Designing a nanobody against an Aurantimonadaceae aldolase

Target, an aldolase from Aurantimonadaceae: MSLRDRGDDFEARFAHDADLRFRVESRATKLLGLWAAGRLGRSGDPAETYAADLVRHDLGAAGSDDVVDKVTADLAGQASREEVVRQLGAARLEAERQIRAQ

Starting nanobody (VHH): QVQLVESGGGLVQAGGSLRLSCAASGFNFDGMILAWYRQAPGKEREWVAAISFKDGGTRYADSVKGRFTISRDNAKNTVYLQMNSLKPEDTAVYYCNVMDLRSSDPFKEYWGQGTQVTVSA

The site is mostly helical. In the starting model, binder W47, A50 and M99 gather around target F22, while CDR1 and CDR2 meet target R56 and L59. CDR3 reaches target A52 and V55 and a basic stretch formed by target R23, R27 and K30.

All structures and binding effects here are inferred by computation, not observed in experiments. Numbering runs sequentially along each chain, without an antibody scheme. Each candidate makes replacements in the binder and is compared with the reference, the best design so far.

D105L is predicted to stabilize the complex greatly. The CDR3 aspartate only grazes target K30, whereas leucine rests against target R27, K30 and L31. Arginine and lysine have long hydrocarbon stems, which may explain why a nonpolar residue suits this basic patch. Elsewhere, binder Y37 gains a hydrogen bond to target R23, and binder D55 a salt bridge to target R56. This candidate becomes the reference.

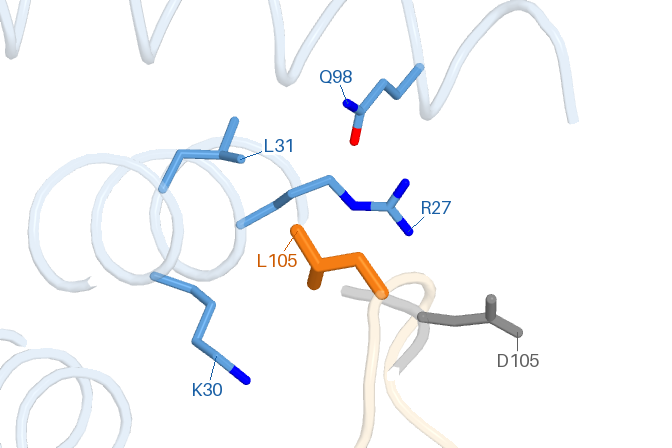
D105L with target R27, K30, L31 and Q98, showing the old side chain in gray, the new in orange and target residues in blue. Each close-up shows one of several predicted models, with close polar atoms joined by dashes; the discussion ignores those that don't recur across predictions.

P106G with F107I is expected to enhance affinity. Proline makes only marginal contact with target R27 and Q102, while glycine forms a backbone hydrogen bond to target K30. Isoleucine keeps the phenylalanine's packing against target S26, R27 and K30 and adds a backbone hydrogen bond to R27. The loop may settle more easily without the two rings, though neither replacement can be credited alone. Both are carried forward.

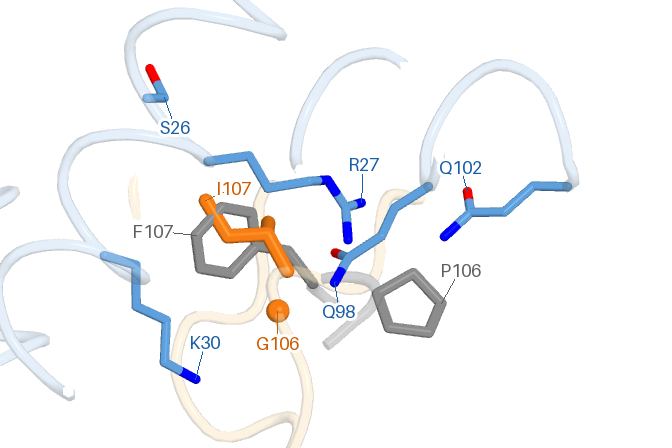
P106G and F107I with target S26, R27, K30, Q98 and Q102.

Pairing R59Y with S103D is predicted to destabilize the complex severely. In the reference, binder R59 in CDR2 hydrogen-bonds to the backbone of target D58 and lies against target L59, and the backbone of binder S103 bonds to target K30. The candidate cannot be placed reliably on the target, so there are no new contacts to interpret. It is dropped.

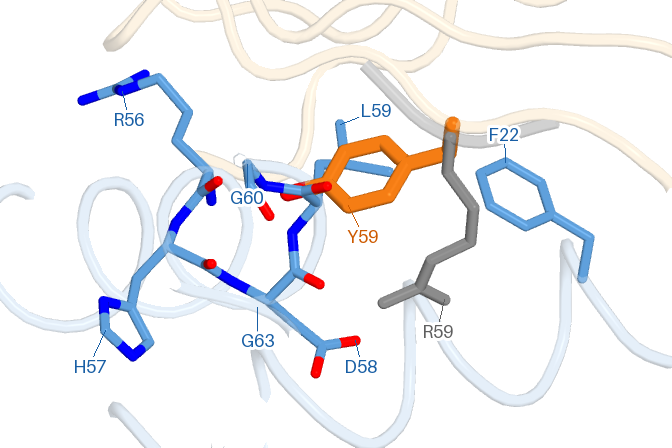
R59Y laid onto the reference pose, near target F22, R56, D58 and L59.

S103V and L105G together are predicted to stabilize the complex. Valine retains the backbone hydrogen bond to target K30. The backbone at binder position 105, already bonded to target Q98, now also reaches target E48. Glycine's flexibility may allow this, and a large side chain appears unnecessary here, but valine could share the credit. The pair enters the reference.

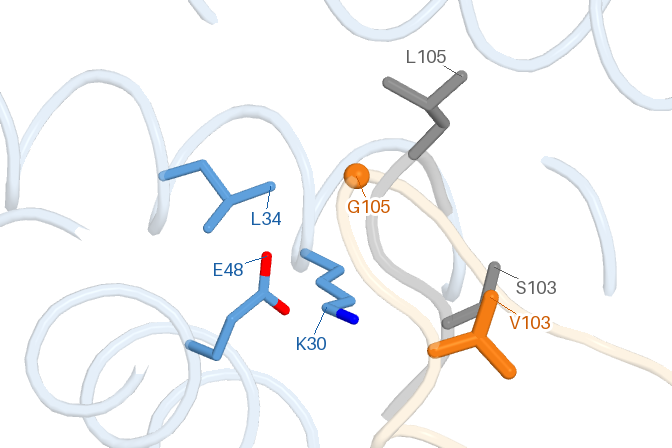
S103V and L105G with target K30, L34 and E48.

With F53M and M99L, expected affinity is about unchanged. Neither residue at binder position 53 holds a steady contact. M99 lies against target F22, R23 and S26, whereas the shorter leucine only brushes F22 and S26. Gains elsewhere, including a salt bridge from binder K54 to target D53, may compensate. The reference stays.

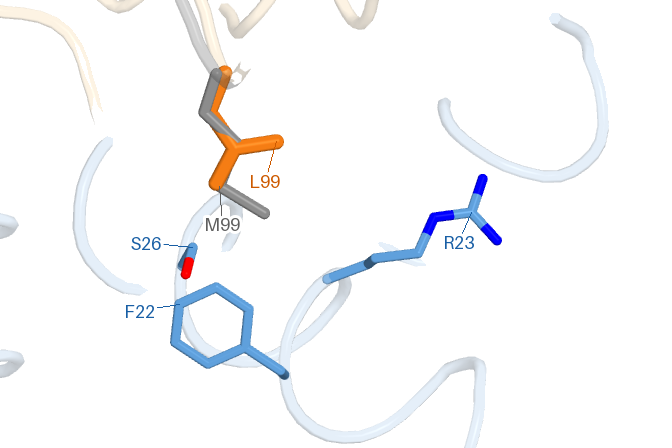
M99L with target F22, R23 and S26.

S52Q plus V103D is expected to reduce affinity sharply. Binder S52 lightly touches target R56 and L59, and V103 bonds through its backbone to target K30, but the candidate yields no dependable pose. Both candidates with aspartate at 103 fare this way, which casts suspicion on it, although each carries another replacement. Neither change is kept.

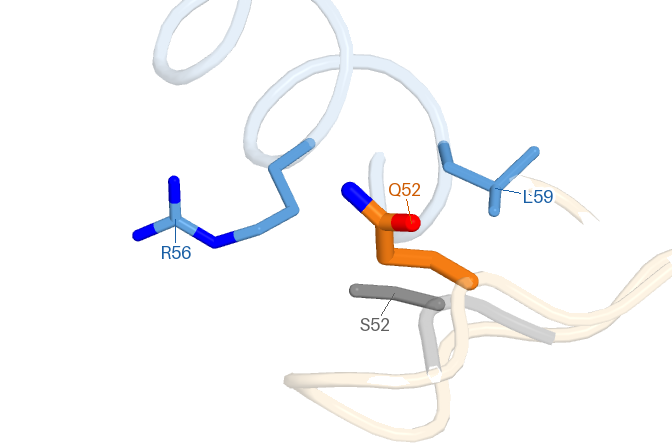
S52Q with target R56 and L59.

I107D is predicted to destabilize the complex strongly. Isoleucine's packing against target S26 and R27 and its backbone bond to R27 give way to salt bridges with target R27 and K30. Framework contacts also shift, and binder I33 loses its packing against target R56. Aspartate is costly to strip of water, and the charge pairs probably cannot repay both that cost and the lost packing. Isoleucine stays.

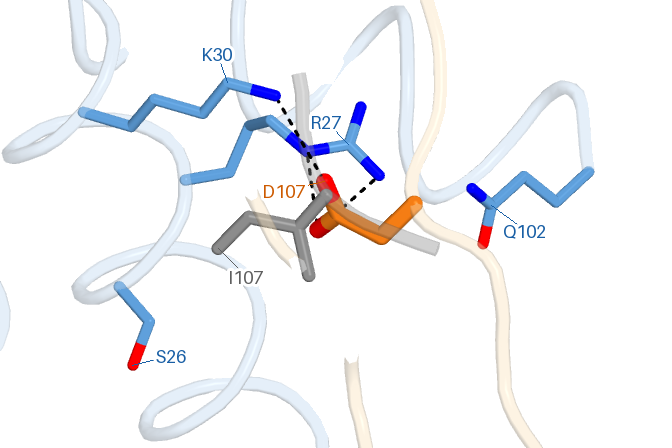
I107D with target S26, R27, K30 and Q102.

N28D leaves predicted stability essentially as it is. Neither asparagine nor aspartate at this CDR1 position makes lasting contact with the target, so the added charge presumably has little to act on. It is not adopted.

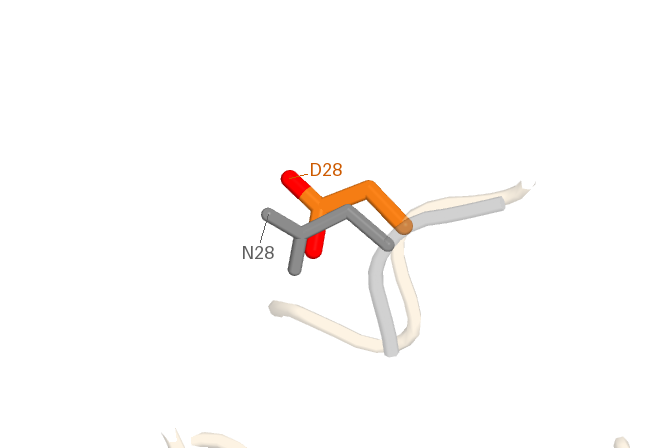
N28D, with no target residue near enough to draw.

Combining I51R and L101I is expected to reduce affinity. Binder position 51 only skims target L59 with either side chain. Isoleucine at 101 keeps the backbone bond to target K30 and the packing against target A52 and V55, and it reaches target R56, which binder I33 releases. These contacts do not clearly explain the loss, and the pair is set aside.

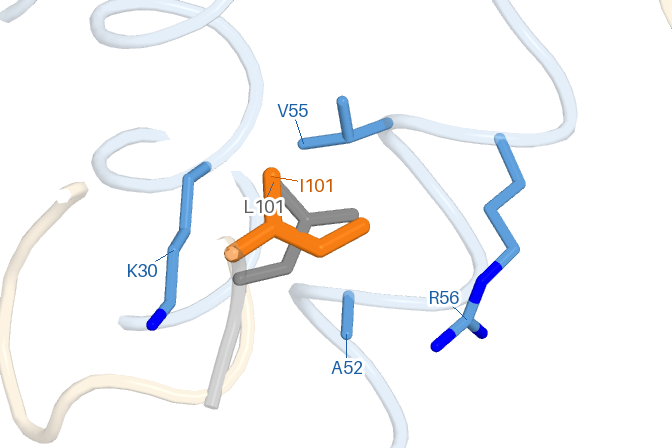
L101I with target K30, A52, V55 and R56.

For S104K with I107D, the prediction is a much less stable complex. Lysine, like serine, scarcely meets target E48. Aspartate again trades packing for salt bridges with target R27 and K30. Since I107D alone gives a large loss, it is probably sufficient to explain this one. The reference is retained.

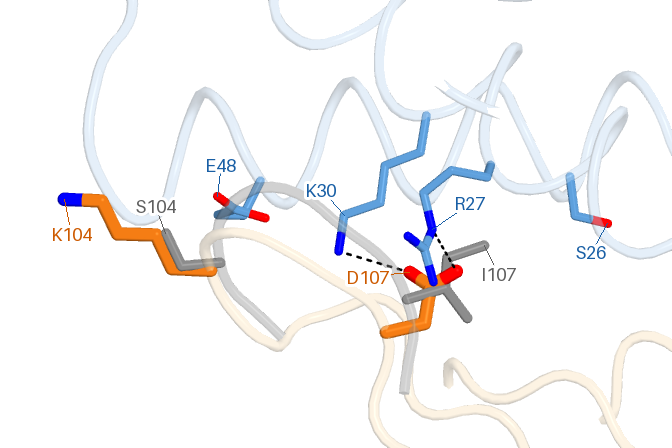
S104K and I107D with target S26, R27, K30 and E48.

A50L is expected to reduce affinity greatly. The CDR2 alanine sits directly against target F22, and with leucine no trustworthy pose emerges. The likely reason is that a larger side chain has no room beside the aromatic ring. Alanine is kept.

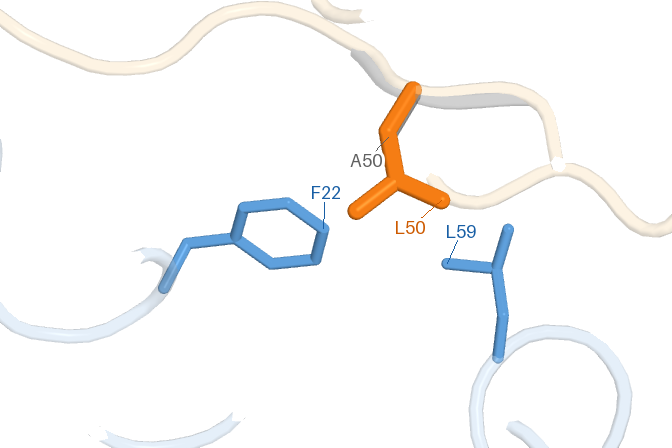
A50L laid onto the reference pose, with target F22 and L59.

S104P has no appreciable effect on expected affinity. Both residues make only glancing contact with target E48, and the loop seems to tolerate proline's restricted backbone at this point. The replacement is not carried forward.

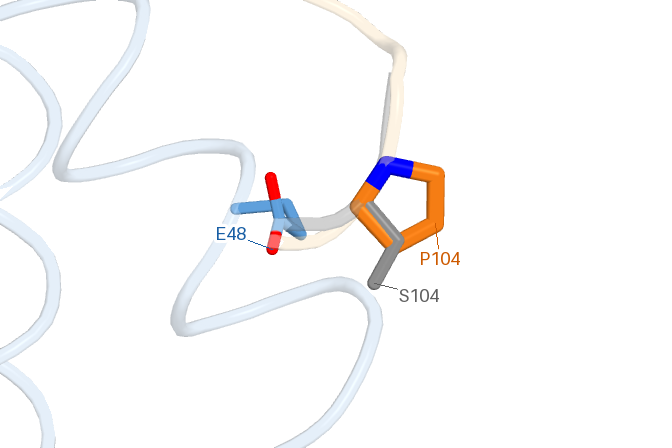
S104P with target E48.

G57S is predicted to leave the complex about as stable as before. Either residue at this CDR2 position lies at the fringe of target L59 and G60. Binder R59 gains a salt bridge to target E25, while binder I33 and R45 lose packing against target R56 and D19, respectively, and these shifts may cancel. Glycine stays.

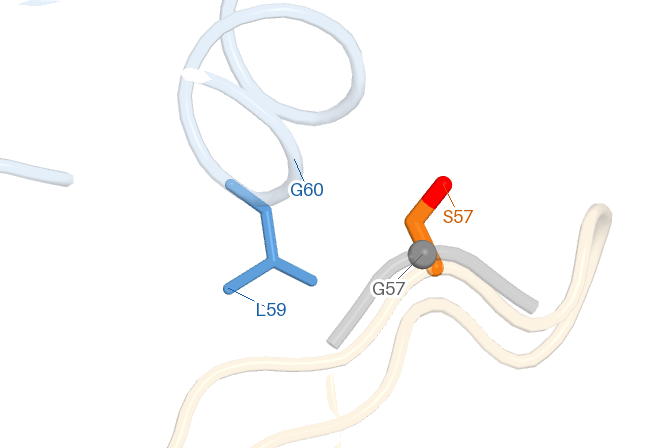
G57S with target L59 and G60.

L101I together with E109Q is predicted to destabilize the complex substantially. Isoleucine preserves the contacts with target K30, A52 and V55. Binder E109 both lies against target R23 and forms a salt bridge with it, whereas neutral glutamine hardly reaches it. Binder Y37 also loses its packing against that arginine, and binder G31 its backbone bond to target R56. The lost charge pair is a plausible cause, and a new one between binder R102 and target D45 does not rescue the candidate, which is dropped.

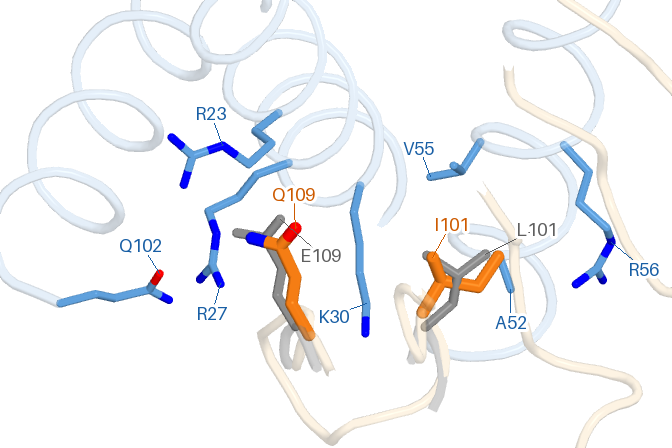
L101I and E109Q with target R23, R27, K30, A52, V55 and R56.

L101I alone leaves expected affinity about level, so the reference stands. Isoleucine keeps leucine's contacts with target K30, A52 and V55 and adds packing against target R56. Its neutrality points to I51R and E109Q as the sources of the earlier paired losses. Position 51 usually faces into a nanobody's core, so arginine there might disturb the support for CDR2.

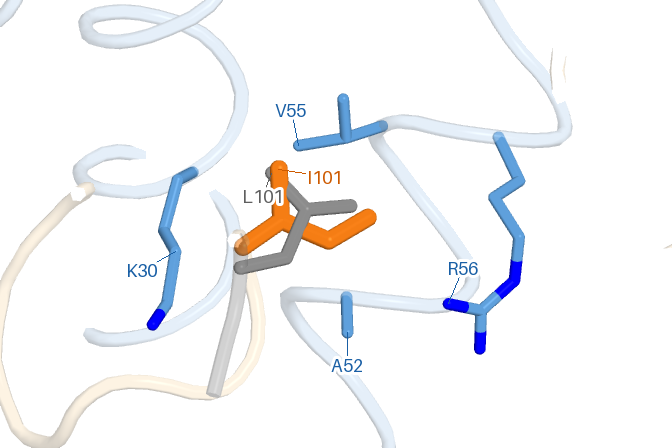
L101I with target K30, A52, V55 and R56.

T58D with L101F is expected to reduce affinity steeply. In the reference, binder T58 just grazes target L59, and L101 fits against target A52 and V55. The candidate has no reliable placement. Phenylalanine may be too bulky for a spot that accepts leucine and isoleucine, but the new aspartate could also be responsible. Neither is adopted.

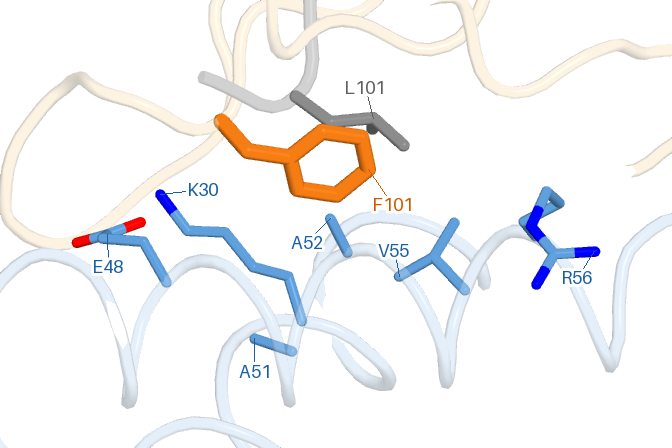
L101F with target K30, E48, A51, A52, V55 and R56.

The best design overall carries S103V, D105G, P106G and F107I relative to the start, all in CDR3. It is predicted to form a far more stable complex, and its interface is modelled with confidence.

Final nanobody: QVQLVESGGGLVQAGGSLRLSCAASGFNFDGMILAWYRQAPGKEREWVAAISFKDGGTRYADSVKGRFTISRDNAKNTVYLQMNSLKPEDTAVYYCNVMDLRVSGGIKEYWGQGTQVTVSA

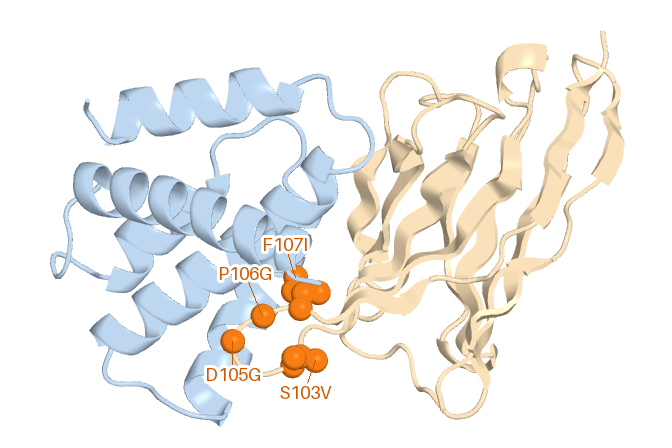
The whole final complex, with the target pale blue, the binder pale orange and side chains that differ from the start as orange spheres.

Against this target, the predictions favor a CDR3 that offers backbone hydrogen bonds and aliphatic packing around target R27 and K30. Valine at binder position 103, glycines at 105 and 106, and isoleucine at 107 do this in combination. Nearby positive charge is a poor reason to add aspartate: it is disfavored at 105 and 107, and suspect at 103. Acid does appear valuable at binder position 109, where glutamate pairs with target R23.

The predictions also favor a small residue, alanine, at binder position 50 against target F22, and leucine or isoleucine at 101 against target A52 and V55. Binder positions 28, 53, 57, 99 and 104 each accept a change without predicted gain. Avoid added bulk at 50 and probably arginine at 51, and treat R59Y, S52Q, T58D and L101F with caution, since each appears only in a pair with a large predicted loss.